The starting design is a helical minibinder of 78 residues, modelled against methylated-DNA--[protein]-cysteine S-methyltransferase.

Target sequence: MPTRTQISKSGLTQFQIAVLQKLQSVPRGRVTTYQYLARAIGRPRAVRAVGNALNANPWIISVPCHRVVRNNGEIGGYARGAKRKALVLKNEGIMTRQGKIVDFEKKLYRFG

Starting binder: MSPEERQEDRDIMELLSLSREFRETVARRSYLSREERRLVRDIMRVLTRFYRFLQSSDGSFPFEEAFREVRRAIRRLR

Backbone model:
């Protein structure tokens, strides 16, 4: 796992660092939304910028971008790879049906 | 769905499971020798390539080689 210090020294913007550091708190077996993540870093209107920060993530194994989904439980894709994202989520015990999280409300992590 | 697609899905799931097992194996170690740190670095490079493959829209990945390397590393570090 990258440390908070490693993330802060990565050459990313302060906003991008905040997004990736906050995302590290989302546990395996849970998901969050772009909106909840934006709210959690104090920037509730910055939803598109959150998506860009996730795409800039250099620690693709240990910072869990696959755990971020849309507000309605639609998983979207890594670029065009919704099937692959569904497989990654399934490996974490999170089932999907037709591109949506099964039991979404139970899986949703709201940062506390 | 073609047999090739089903096989890729199984391979993806297996390597995801091995990736988790590898990381847990390393996490249980309080100390790693220089050789062991080198091994961990090599496996992390393999897994980084795997995760980049997952995010791409096309391409292939050498699953059999990755399985062998990661399983061997887990055995050595266990």
């Amino acid at each position: 796992m990258p440390t908070r210090t490693q993330i802060s020294k990565s050459g990313l913007t302060q906003f991008q660092i905040a997004v990736l550091q906050k995302l590290q708190s989302v546990p395996r077996g849970r998901v969050t939304t772009y909106q909840y993540l934006a709210r959690a870093i104090g920037r509730p209107r910055a939803v598109r910028a959150v998506g860009n920060a996730l795409n800039a993530n250099p620690w693709i194994i240990s910072v869990p971008c696959h755990r971020v989904v849309r507000n309605n439980g639609e998983i979207g894709g890594y670029a065009r790879g919704a099937k692959r994202k569904a497989l990654v989520l399934k490996n974490e015990g999170i089932m999907t049906r037709q591109g949506k999280i099964v039991d979404f409300e139970k899986k949703l992590y709201r940062f506390g | 769905m073609s047999p090739e697609e089903r096989q890729e899905d199984r391979d993806i799931m297996e390597l995801l499971s091995l990736s988790r097992e590898f990381r847990e194996t390393v996490a249980r170690r309080s100390y790693l020798s220089r050789e062991e740190r080198r091994l961990v670095r090599d496996i992390m490079r393999v897994l980084t390539r795997f995760y980049r493959f997952l995010q791409s829209s096309d391409g292939s990945f050498p699953f059999e080689e990755a399985f062998r390397e990661v399983r061997r590393a887990i055995r050595r570090l266990r």

Binder helix 1 lies along the target helix spanning K83 to N91, while helix 2 rests against the target loops carrying I60, I61 and Y78. The end of helix 2 and the following loop hydrogen-bond to target R84. All structures and binding effects here are predicted by computation, not observed in experiments.

Each variant is made from, and compared with, the best design so far, called the incumbent. Residues belong to the binder unless marked as the target's.

## Variant 1: S56P

Loop residue S56 hydrogen-bonds to target R84, partly through backbone atoms. What does proline do here?

Result: A predicted loss. P56 rests against target G81 and no longer bonds to target R84, probably because proline lacks a hydroxyl and restricts the backbone.

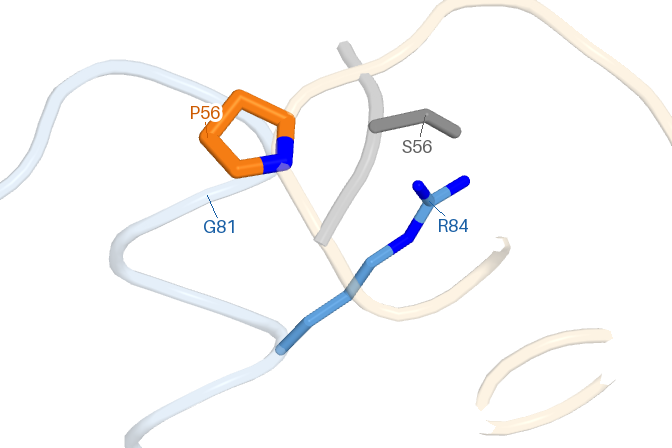
S56P near target G81 and R84, with the old side chain gray, the new one orange and target residues blue. Only one of the repeated predictions is pictured each time, with dashes for its possible hydrogen bonds; the text follows the consensus of the predictions, so the two can differ.

## Variant 2: R23N

R23, in helix 1, leans on target I61. How does asparagine compare?

Result: The substitution is predicted to be deleterious. N23 only grazes target I61, suggesting that a short polar side chain cannot replace arginine's long hydrocarbon stem.

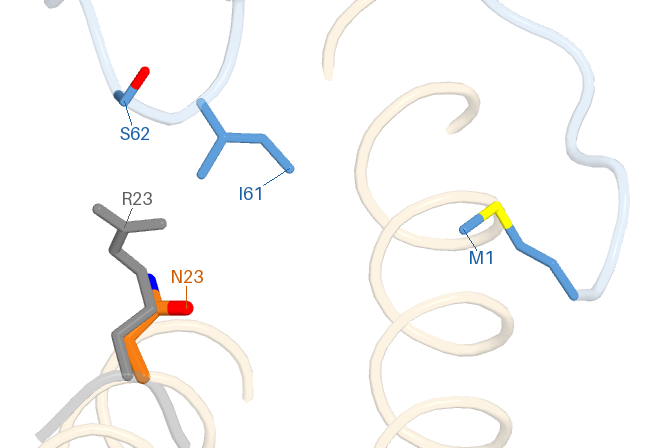
R23N beside target M1, I61 and S62.

## Variant 3: L16Y

In helix 1, L16 sits against target V88 and N91. What happens with tyrosine?

Result: A large predicted loss. No reliable bound arrangement emerges, so the new contacts are unknown. The ring may be too bulky for this spot.

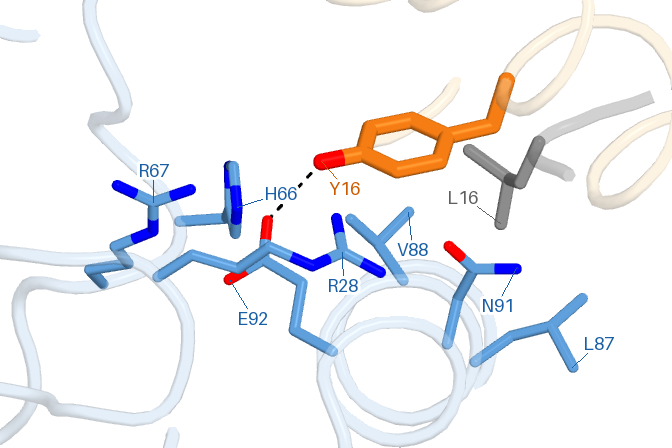
L16Y among target residues including L87, V88 and N91.

## Variant 4: R52K

R52, in helix 2, contacts target I60. Does lysine change anything?

Result: The exchange is predicted to be neutral, and the incumbent stays. K52 also contacts target I60, presumably offering a similar hydrocarbon stem.

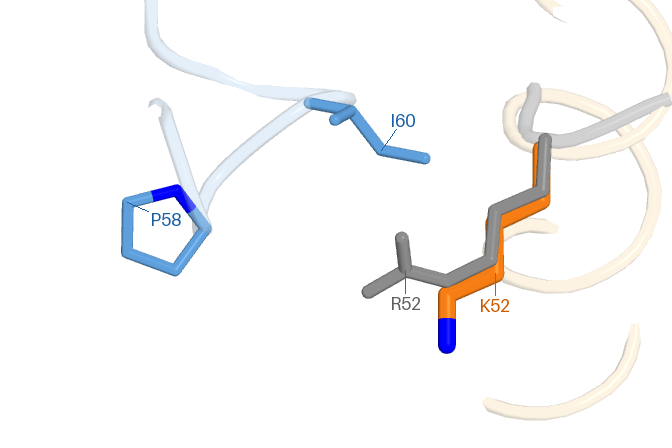
R52K with target P58 and I60.

## Variant 5: L54E

L54, in helix 2, lightly brushes target Y78, R84 and V88. How does glutamate fare?

Result: It is predicted to be strongly deleterious, leaving the binder's placement uncertain. Although target R84 is positive, a charge may be poorly tolerated in this otherwise hydrophobic setting.

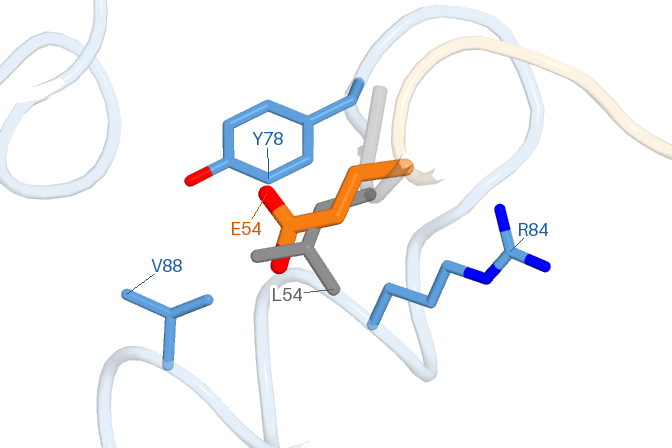
L54E overlaid on the earlier design's pose, with target Y78, R84 and V88.

## Variant 6: I12K

I12, in helix 1, packs against target L87. What follows from substituting lysine?

Result: The predicted loss is large, and the complex cannot be modelled with confidence. A charged group probably makes a poor partner for the target's leucine.

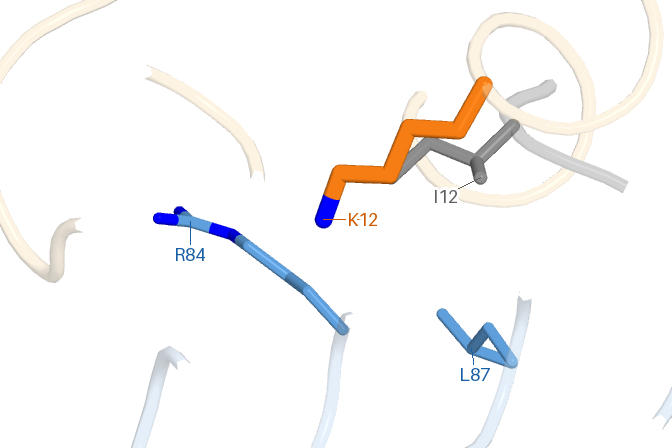
I12K near target R84 and L87.

## Variant 7: R52H

R52 lies against target I60. What is the effect of histidine's compact ring?

Result: A predicted loss. H52 still meets target I60, while L47 gains packing with target I61 and L54 with target R84. These contacts do not explain the decline.

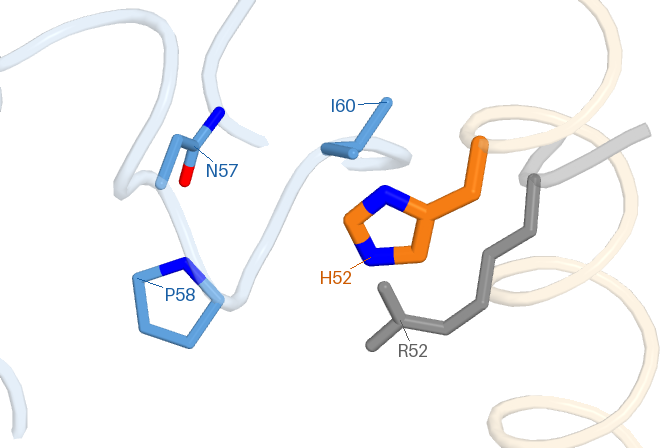
R52H with target N57, P58 and I60.

## Variant 8: L16K

L16 touches target V88 and N91. How does flexible, charged lysine do there?

Result: L16K is predicted to be strongly deleterious and yields no dependable binding geometry. Together with L16Y, this suggests that both size and nonpolar character matter here.

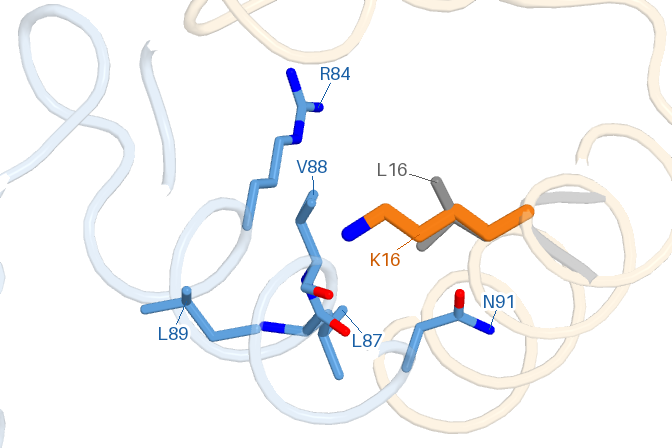
L16K superimposed on the earlier design's pose, near target L87, V88 and N91.

## Variant 9: R52Y

The partner of R52 is still target I60. What does tyrosine do in its place?

Result: A predicted gain, and R52Y enters the incumbent. Y52 keeps that partner, and M13 gains a backbone hydrogen bond with target N91. Tyrosine's broad ring may cover the isoleucine better than a flexible stem or the smaller, more polar histidine.

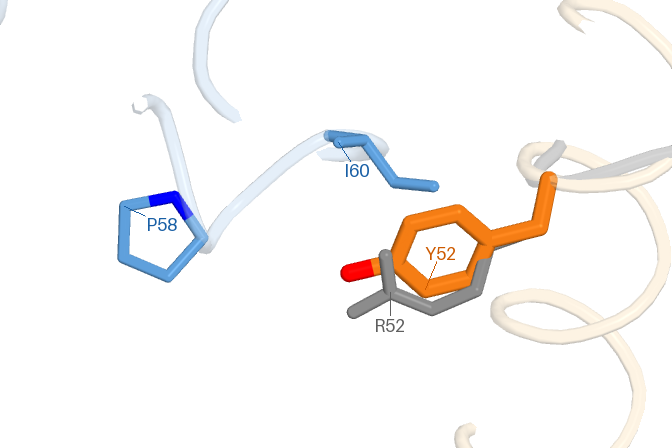
R52Y beside target P58 and I60.

## Variant 10: L54K

L54 makes only glancing contact with target Y78, R84 and V88. What does a positive charge do?

Result: A large loss is predicted, with no trustworthy placement of the binder. Since both charges fare badly, leucine's hydrophobicity probably supports the interface or the binder's own fold.

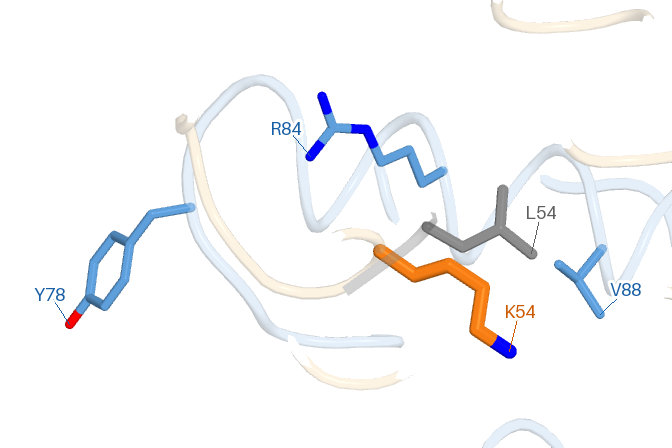
L54K with target Y78, R84 and V88.

## Variant 11: M13L

M13, in helix 1, spans target L87, K90 and N91, with a backbone hydrogen bond to the last. How does leucine compare?

Result: Leucine is predicted to be deleterious. L13 retains only target L87, and S17 loses its hydrogen bond to target N91. Methionine's longer reach appears to matter.

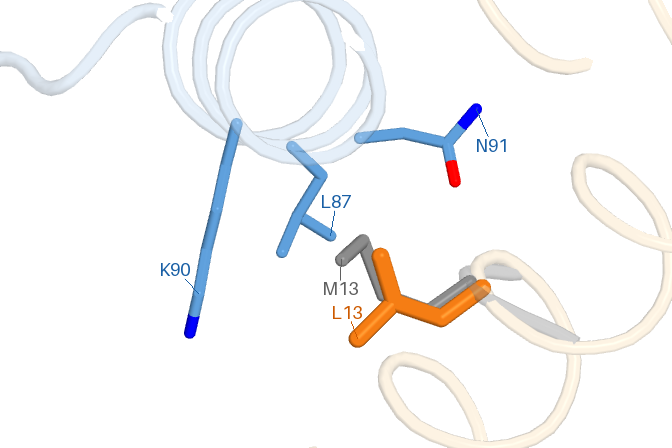
M13L facing target L87, K90 and N91.

## Variant 12: M13I

With M13 lying across target L87, K90 and N91, what happens on substituting isoleucine?

Result: A large predicted loss. I13 reaches only target L87, the S17 bond to target N91 disappears, and Q55 stops packing against target Y78. Branching close to the backbone may compound the shorter reach.

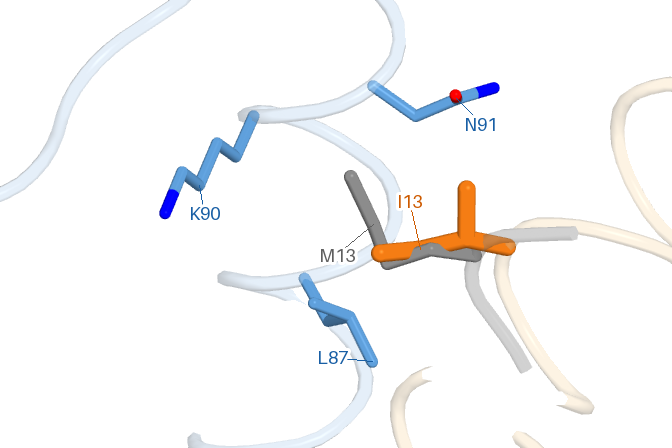
M13I facing target L87, K90 and N91.

## Variant 13: R23M/L47I/D58E

R23 rests on target I61, L47 in helix 2 skims that same residue, and loop residue D58 just brushes target R84. What do the three substitutions do together?

Result: The combination is predicted to be beneficial and becomes the incumbent. M23 and I47 both pack against target I61, while E58 has no persistent target contact. Better hydrophobic cover of target I61 is a plausible reason, but no single substitution can be credited.

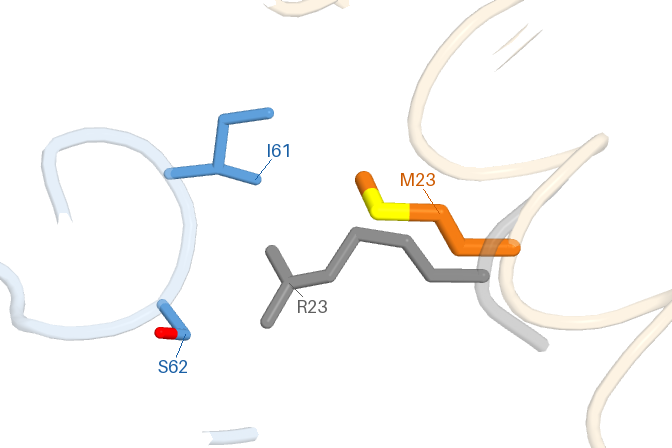
R23M near target I61 and S62.

## Variant 14: D9A

D9, in helix 1, forms a salt bridge with target K83 and touches target L87. How does helix-favoring alanine fare?

Result: The predicted loss is large, and the bound arrangement becomes uncertain. Alanine cannot form the salt bridge, which likely helps position helix 1.

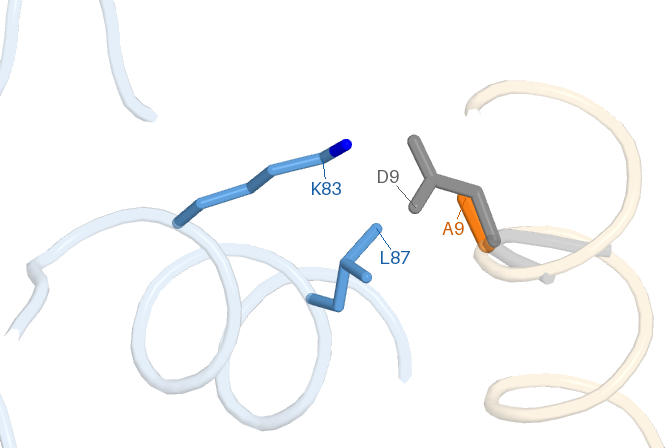
D9A overlaid on the earlier design's pose, with target K83 and L87.

## Variant 15: Q55F

Q55, in helix 2, contacts target I60 and Y78. What is the effect of phenylalanine?

Result: Little change is predicted, so Q55 stays. F55 meets target H66 instead, and S57 loses packing with target R80. The new and lost contacts may roughly cancel.

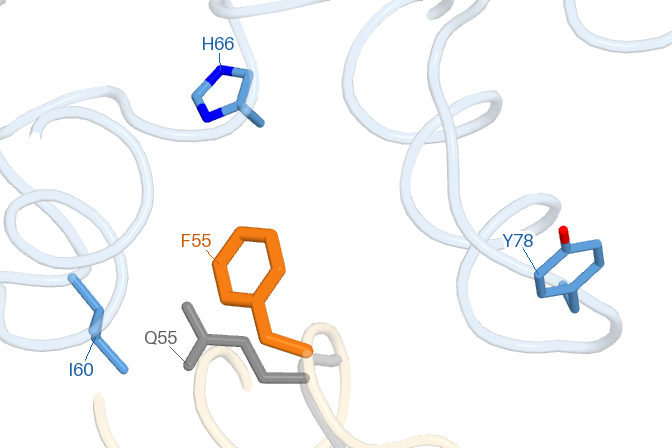
Q55F with target I60, H66 and Y78.

## Variant 16: F67M

F67, in helix 3, has no lasting contact with the target. What does methionine do there?

Result: A predicted gain, and F67M is carried forward. M67 also stays off the interface, but Q55 gains a backbone-to-backbone hydrogen bond with target A79, and E58 a backbone hydrogen bond with target R84. Repacking within the binder may reposition this segment.

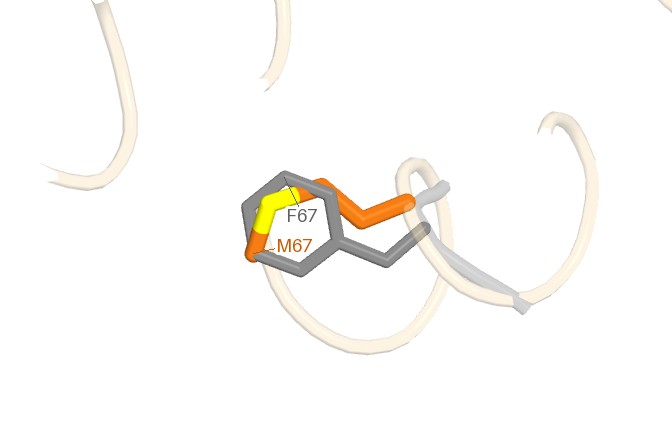
F67M, with no target residue near enough to be drawn.

## Variant 17: S57A

Loop residue S57 packs against target R80 and shares a backbone hydrogen bond with it. Does alanine make a difference?

Result: S57A is predicted to be neutral and is not kept. A57 loses the packing but retains the backbone bond, suggesting that the hydroxyl contributes little.

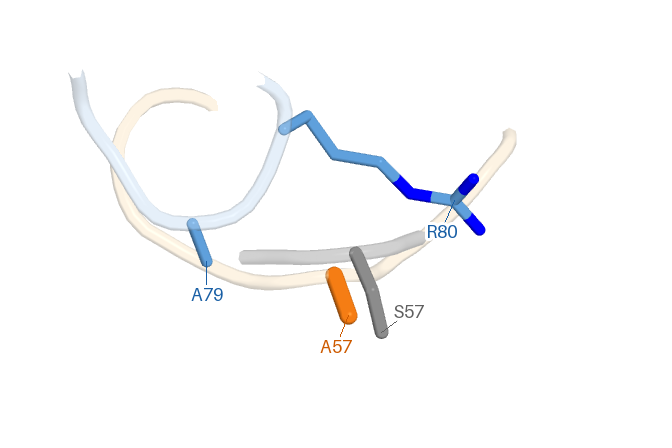
S57A beside target A79 and R80.

## The final design

The best design is variant 16, carrying R23M/L47I/R52Y/D58E/F67M. It shows a large predicted gain over the start, and its interface is modelled with confidence.

Final binder: MSPEERQEDRDIMELLSLSREFMETVARRSYLSREERRLVRDIMRVITRFYYFLQSSEGSFPFEEAMREVRRAIRRLR

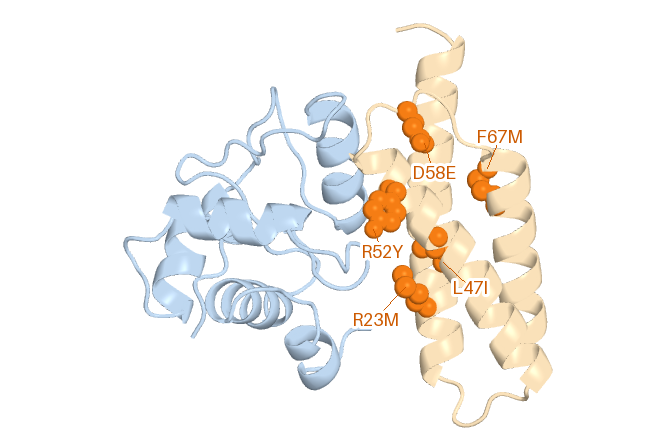
The final complex, with the target pale blue, the binder pale orange and side chains that differ from the start as orange spheres.

## What this target wants

Along the target helix, the predictions favor acidic D9 opposite target K83, hydrophobic I12 on target L87, and leucine at position 16 against target V88 and N91. At position 13 they prefer long, unbranched methionine, with nearby S17 bonding to target N91.

Around target I60 and I61, they favor nonpolar and aromatic surface: Y52 alongside Y51, plus M23 and I47, which were tested only in combination. Residues 53 and 55 to 58 supply backbone hydrogen bonds with target A79, R80 and R84, and positions 55 and 57 tolerate some change. Residues with little or no target contact also count, with leucine preferred at 54 and methionine at 67.

The predictions argue against lysine at 12 or 16, tyrosine at 16, either charge at 54, leucine or isoleucine at 13, asparagine at 23, histidine at 52, proline at 56, and removing the acid at 9.